Scientist: The target is an SH3b domain-containing protein from Desulfobacterales, possibly just one domain of it: MMMKRFTPTIVILLMFMSGTALAERMTVNVSMANVRSGPGNEHGILWKLEKYHPVEILKKQDVWYYFEDFENDKGWIHKSLLTGEPSVIVVKDRCNIRSGPGTQYEIVFTVEKGVPFKVLKKEGEWISIVHADGDKGWVHKNLVW

The starting design is a 63-residue minibinder: MKNKNIKVKIIPIGAEGKYKKLFIRIDEELYEFKIYSEEEFDKIAKKFGLTEELRKVWESFRR

What does the site look like?

Colleague: The binder lays three strands and a loop against the target. Its Lys9, Phe23, Arg25, Leu30 and Glu32 meet the target strand around Trp47 and Lys48, with acidic Glu71 and Asp73 nearby. Its residues 12 to 20 reach a second region that includes target Phe109, Glu112, Val115 and Asp135. Every structure and binding effect here comes from computation, with nothing measured.

Scientist: What does Glu16Asp do in the binder's loop?

Colleague: Predicted affinity decreases. Glu16 forms a salt bridge with target Arg94 and hydrogen bonds with Thr110, though it sits close to the like-charged Glu112. Aspartate, one carbon shorter, keeps no steady contact, probably for lack of reach. The starting design remains the template, the best so far, on which each step builds.

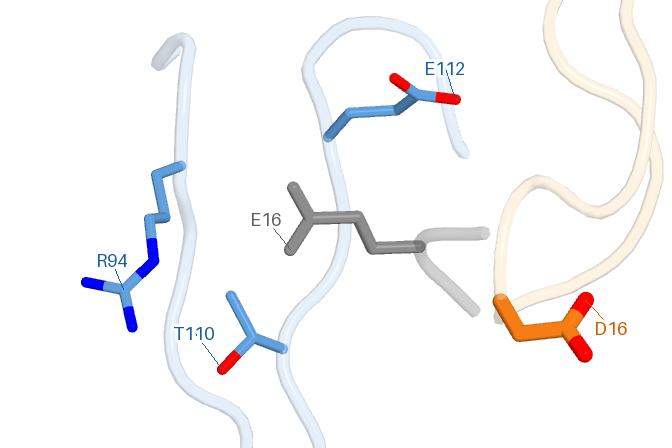
Glu16Asp beside target Arg94, Thr110 and Glu112, with the old side chain gray, the new one orange and target residues blue. These views use one predicted model apiece and draw its polar contacts as dashes; the description keeps to bonds found in a majority of the models.

Scientist: And Leu30Met + Glu32Gln, on the third strand?

Colleague: The predicted effect is strongly negative, and the binder has no reliable placement. In the template, Leu30 rests against target Ile45 and Glu32 pairs with target Lys48. Neutral glutamine cannot make that salt bridge, a plausible cost, but the two mutations aren't separated.

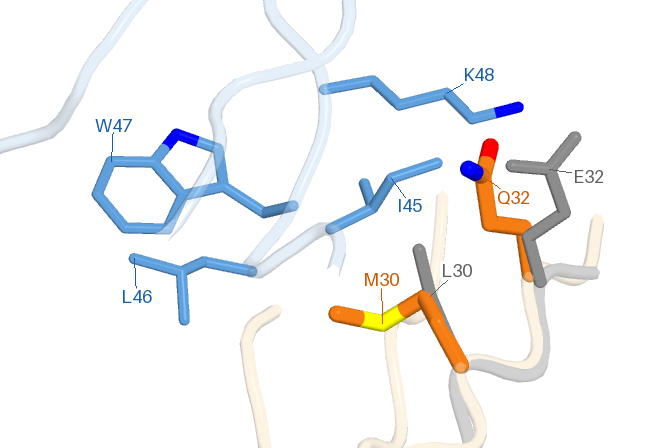
Leu30Met + Glu32Gln with target Ile45, Leu46, Trp47 and Lys48.

Scientist: How about Phe23Leu + Leu30Met?

Colleague: Predicted affinity is far lower, and the docking is uncertain. Phe23, on the second strand, lies against target Trp47 and Lys48. Leucine stays hydrophobic but lacks the flat ring, which may matter there, although Leu30Met could contribute too.

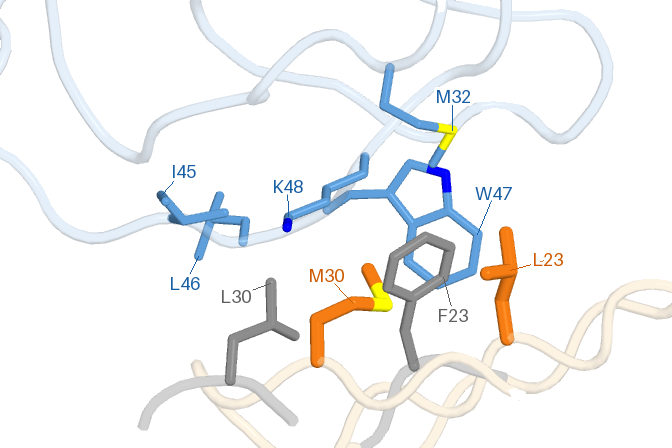
Phe23Leu + Leu30Met near target Met32, Ile45, Trp47 and Lys48.

Scientist: What happens with Glu16Arg?

Colleague: Predicted affinity increases. The residue gives up Glu16's partners, packing instead against target Phe109 and forming a salt bridge with Asp135. Arginine's long, positive side chain appears to suit an aromatic ring beside an acid, and the like-charge pairing with target Glu112 disappears. Binder Ala15 also gains a backbone hydrogen bond to target Asp133, while Lys18 loses its salt bridge there. This becomes the template.

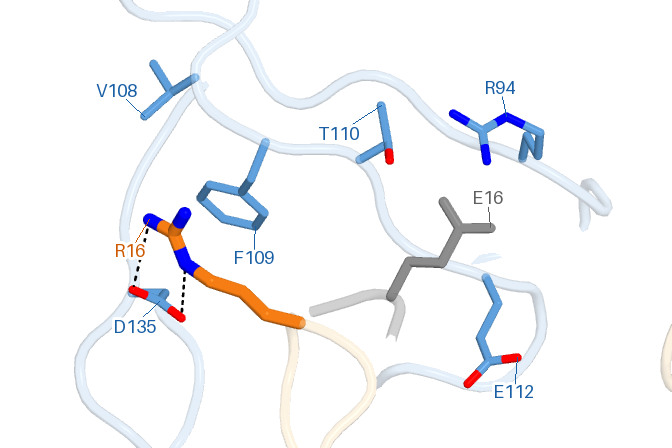
Glu16Arg among target Arg94, Phe109, Thr110, Glu112 and Asp135.

Scientist: Lys20Thr, on the second strand?

Colleague: That variant is inferior by the score. Lys20 makes a salt bridge with target Glu112, whereas the short, neutral threonine holds no lasting contact. Binder Ile11 also comes away from target Met32, so the lost charge pair may be only part of the cause.

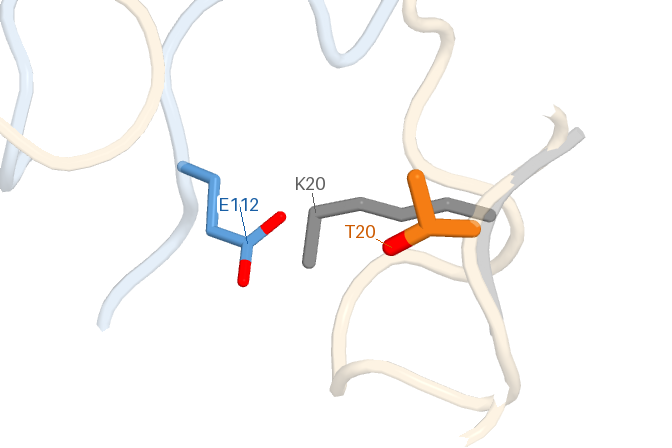
Lys20Thr and target Glu112.

Scientist: What comes of Ile13Tyr + Phe23Gln + Leu30Met?

Colleague: Predicted affinity is lower. Tyr13 lies against target Glu50, as isoleucine does. Gln23 still contacts target Trp47 and Lys48, adding a hydrogen bond to the Lys48 backbone, and Met30 shifts from Ile45 to Lys48. Meanwhile binder Lys9 loses its salt bridge to target Asp69, and Ile11 and Glu32 lose packing. The new hydrogen bond apparently doesn't offset the losses, but no single mutation can be blamed.

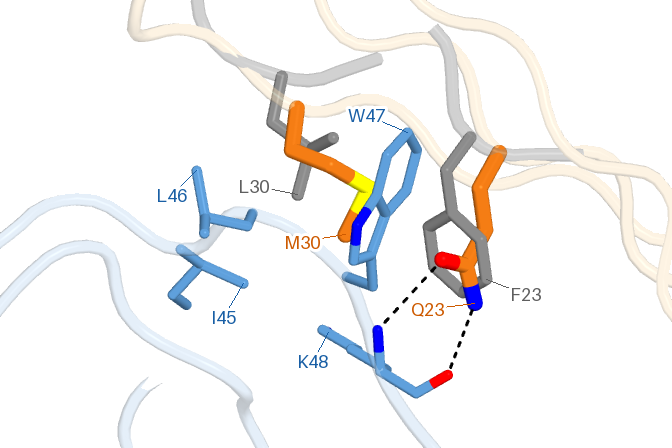
Phe23Gln and Leu30Met along target Ile45, Leu46, Trp47 and Lys48.

Scientist: Take Pro12Ser + Arg16Asn + Glu32Asp.

Colleague: Predicted affinity decreases sharply, leaving no dependable model of the complex. In the template, Pro12 fits against target Glu112, Gly114 and Val115, Arg16 pairs with Asp135, and Glu32 with Lys48. The mutations remove a rigid ring, remove a positive charge and shorten an acid, and any of these could hurt.

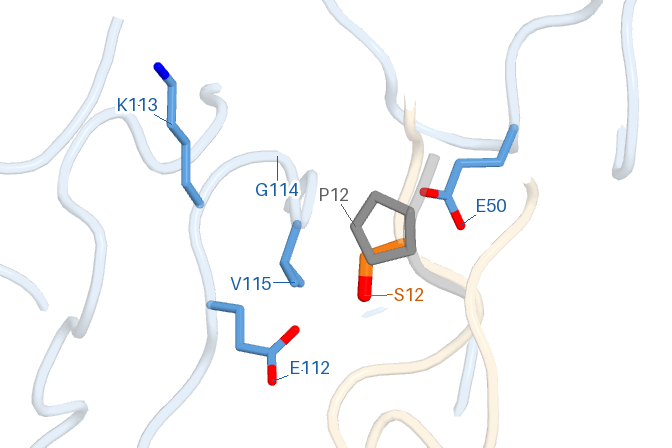
Pro12Ser near target Glu50, Glu112, Gly114 and Val115.

Scientist: And Arg16Ser by itself?

Colleague: The predicted effect is negative. Serine keeps neither the packing on target Phe109 nor the salt bridge to Asp135, and the other contacts are unchanged. Together with the aspartate result, this suggests that position 16 needs length to reach a partner.

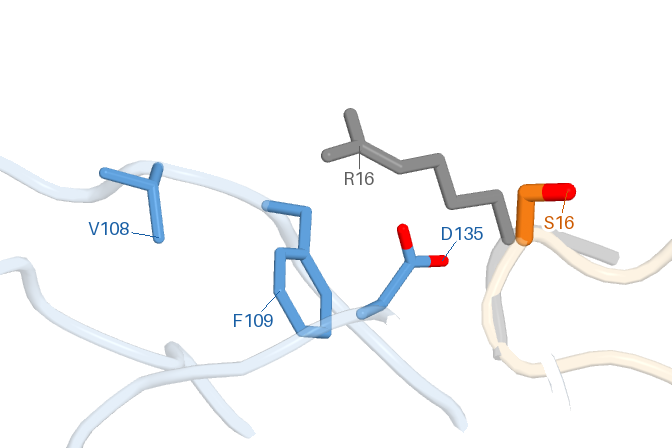
Arg16Ser facing target Val108, Phe109 and Asp135.

Scientist: What about Lys9Asp + Leu30His + Arg62Gln?

Colleague: It is far inferior by the score, with no trustworthy binding position. Lys9, on the first strand, lies on target Trp47 and forms salt bridges with Asp69, Glu71 and Asp73. An aspartate would probably be repelled by that cluster. Still, the step also puts a more polar residue by target Ile45 and neutralizes Arg62, which only grazes target Asp93, so the cause isn't isolated.

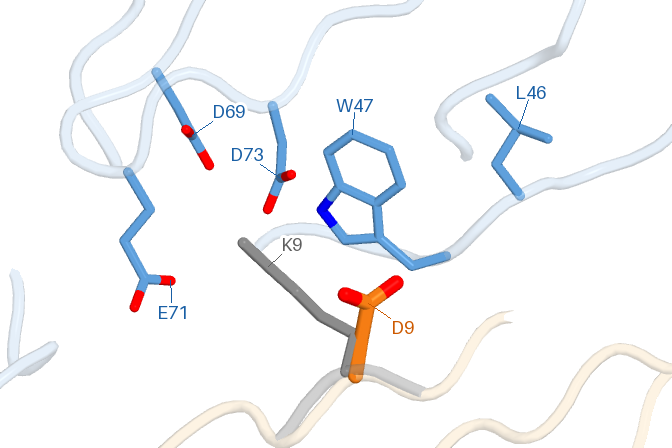
Lys9Asp with target Trp47, Asp69, Glu71 and Asp73.

Scientist: How does Ile13Leu + Ala15Pro + Leu30Ile fare?

Colleague: Predicted affinity is much lower, and the binder's placement is unresolved. Ala15 nestles against target His131 and Asp135 and hydrogen-bonds through its backbone to Asp133. Proline has no amide hydrogen and restricts the backbone, so it may disrupt that loop. The other two mutations alter branching beside target Glu50 and Ile45, and their share is unknown.

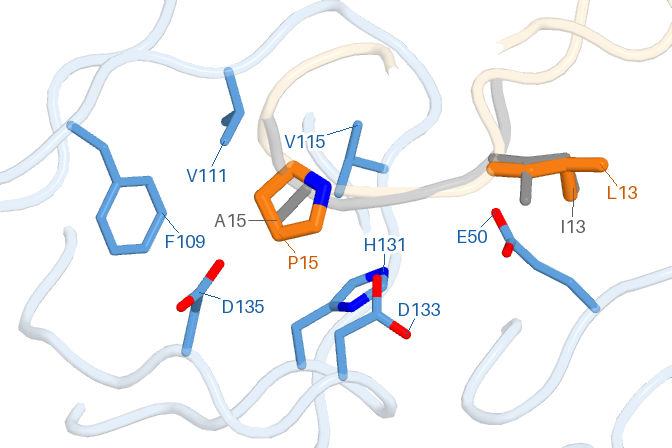
Ile13Leu and Ala15Pro near target Glu50, His131, Asp133 and Asp135.

Scientist: What does Lys9Tyr give?

Colleague: Predicted affinity decreases. Tyrosine still lies on target Trp47 and touches Asp73, but lysine's salt bridges to the acidic cluster are gone. Packing alone seems a poor substitute for positive charge here.

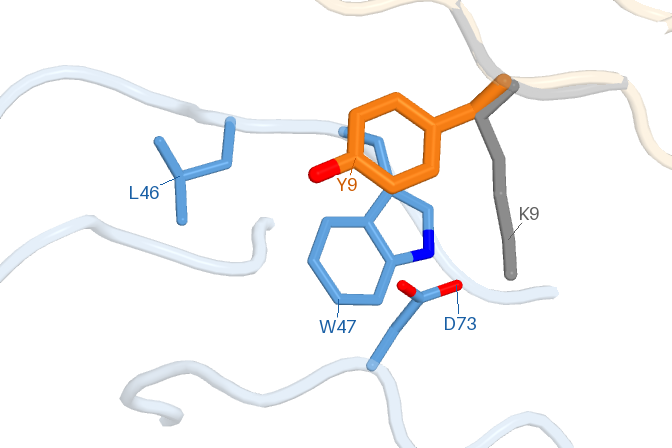
Lys9Tyr beside target Leu46, Trp47 and Asp73.

Scientist: And reversing a charge with Lys20Glu?

Colleague: The predicted effect is negative. The salt bridge to target Glu112 goes, and Glu20 finds no steady partner, as might be expected for two acids. Binder Arg62 picks up Glu112, but Pro12 loses contact with it, Ile11 leaves target Met32, and Arg63 loses a backbone hydrogen bond to target Asp93.

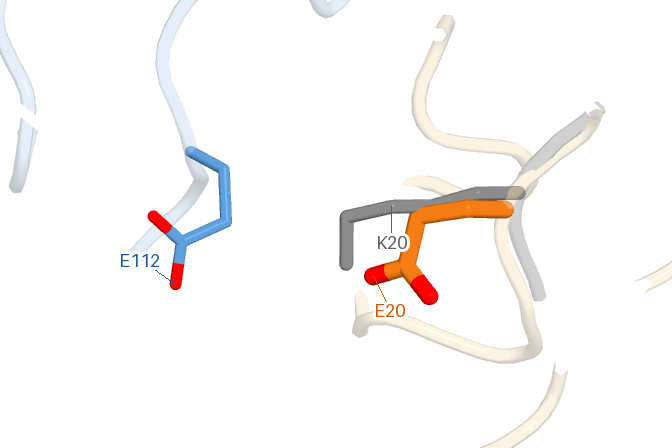
Lys20Glu and target Glu112.

Scientist: What is the result of Leu30Phe + Arg63Gln?

Colleague: Predicted affinity is higher. Where Leu30 touches only target Ile45, Phe30 spreads across Ile45, Leu46, Trp47 and Lys48. At the binder's tail, Gln63 just brushes target Asp93, where Arg63 makes backbone hydrogen bonds. The ring's broader packing is the likelier source of the gain, though neither mutation appears alone. Both enter the template.

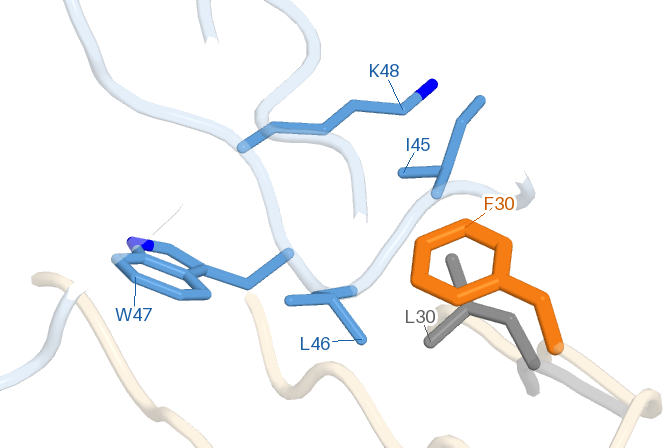
Leu30Phe against target Ile45, Leu46, Trp47 and Lys48.

Scientist: And Lys20Leu + Ser60Arg + Arg62Lys?

Colleague: This variant is superior by the score. Leu20 gives up the salt bridge and hardly contacts target Glu112. On the binder's second helix, however, two glancing contacts become definite: Arg60 makes a hydrogen bond involving backbone with target Lys113, and Lys62 forms a salt bridge with target Asp93. These may outweigh the loss at position 20, but the credit can't be divided. All three are carried forward, so the Lys20 salt bridge is dispensable in this combination.

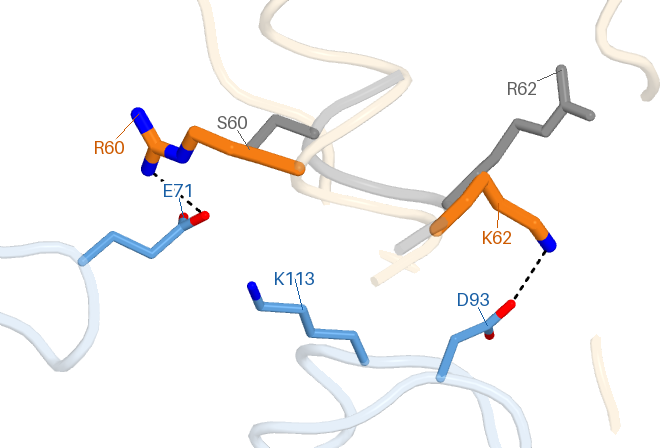
Ser60Arg and Arg62Lys near target Glu71, Asp93 and Lys113.

Scientist: What does Phe23Met do?

Colleague: Predicted affinity decreases steeply, and no convincing complex emerges. As a lone mutation, it points directly to Phe23's packing on target Trp47 and Lys48. Methionine is hydrophobic but flexible, so the rigid ring probably matters. The variants carrying leucine or glutamine here also fall behind, although the one with glutamine still docks.

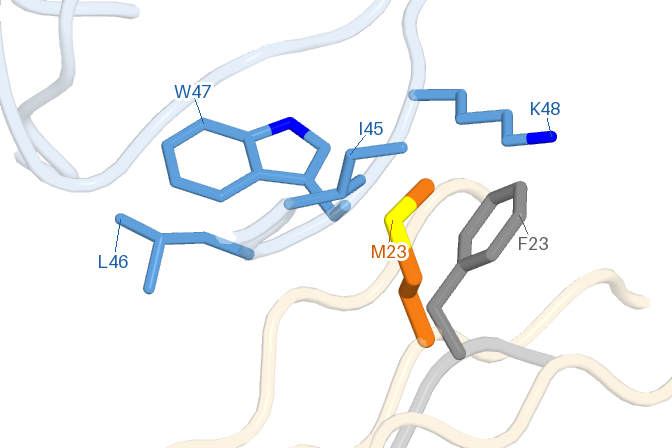
Phe23Met with target Ile45, Leu46, Trp47 and Lys48.

Scientist: How about Lys62Glu?

Colleague: Predicted affinity is lower. Glutamate cannot keep the salt bridge to target Asp93 and makes only marginal contact, while neighboring binder Phe61 loses its packing on target Glu112. That suggests a positive charge helps seat this helix.

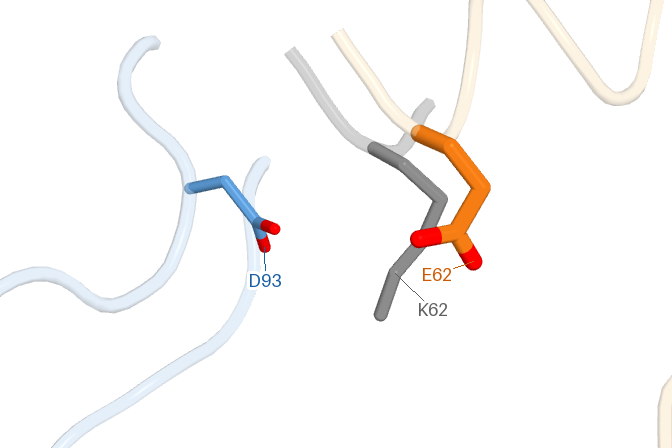
Lys62Glu and target Asp93.

Scientist: What follows from Gly14Asn + Ala15Asn + Arg16His?

Colleague: The predicted effect is strongly negative, with no reliable docking. In the template, Gly14 skims target Glu50, His131 and Asp133, Ala15 fits against His131, and Arg16 reaches Phe109 and Asp135. Two larger residues may crowd the loop, and histidine is shorter than arginine and mostly neutral. Their separate effects are unknown.

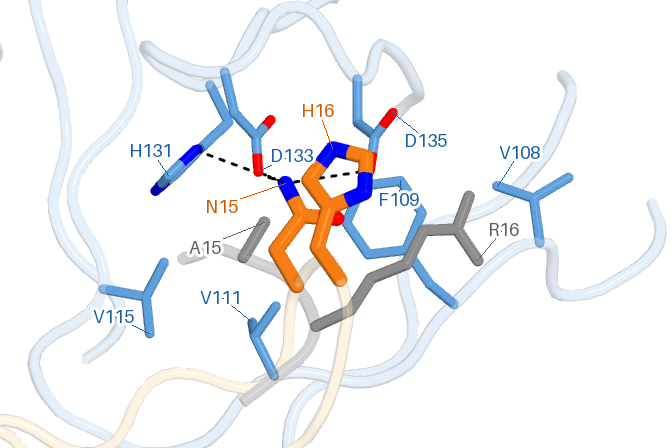
Ala15Asn and Arg16His near target Phe109, His131, Asp133 and Asp135.

Scientist: And Lys7His + Phe41Tyr?

Colleague: Predicted affinity decreases. On the first strand, His7 keeps lysine's packing on target Trp47 but loses the salt bridge to Asp73. Position 41, in the first helix, has no steady target contact either way. Elsewhere, binder Lys62 gains a salt bridge to target Glu112 as Phe61 leaves it. The lost charge at 7 is the more direct explanation, though Tyr41 could act through the fold.

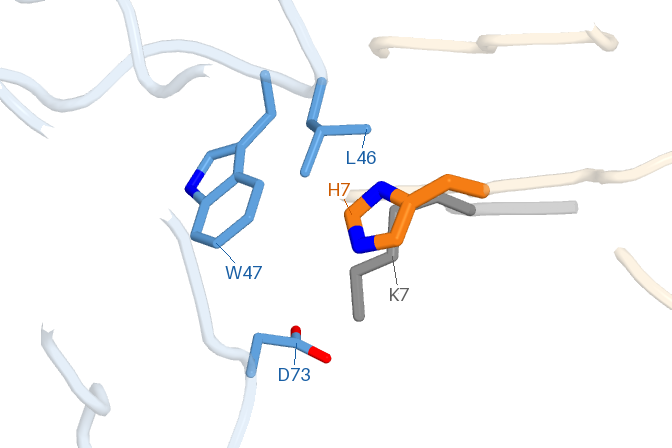
Lys7His beside target Leu46, Trp47 and Asp73.

Scientist: Which design comes out best overall?

Colleague: The one carrying Glu16Arg + Lys20Leu + Leu30Phe + Ser60Arg + Arg62Lys + Arg63Gln: MKNKNIKVKIIPIGARGKYLKLFIRIDEEFYEFKIYSEEEFDKIAKKFGLTEELRKVWERFKQ

Its predicted affinity is far higher than the starting design's, and its interface is modelled with confidence. In that model, Gln63 does make a backbone hydrogen bond with target Asp93.

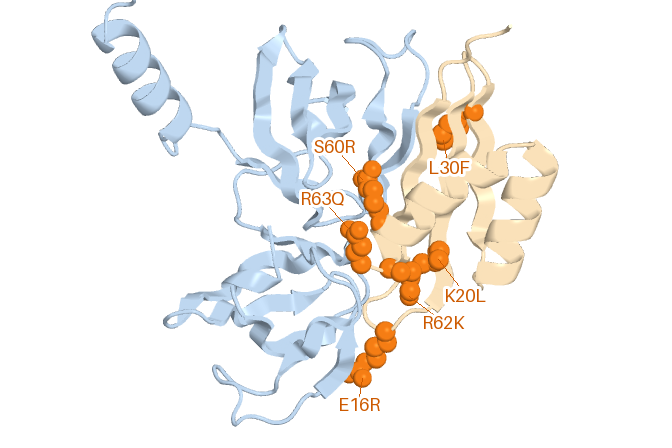
The whole final complex, with the target pale blue, the binder pale orange and side chains that differ from the start as orange spheres.

Scientist: So what does this target want from a binder?

Colleague: The predictions favor aromatic rings at binder positions 23 and 30, covering the target from Ile45 to Lys48, and long, positive side chains facing its acids. That means Lys9, and probably Lys7, by target Trp47 and Asp73, Arg16 by Phe109 and Asp135, and Lys62 by Asp93. They also favor keeping Pro12, the small Gly14 and Ala15, and Glu32 opposite target Lys48, and adding Arg60 by target Lys113, though that evidence comes only from combined mutations. They disfavor losing the ring at 23, short side chains at 16, loss of charge at 9, threonine at 20, and acids at 20 or 62.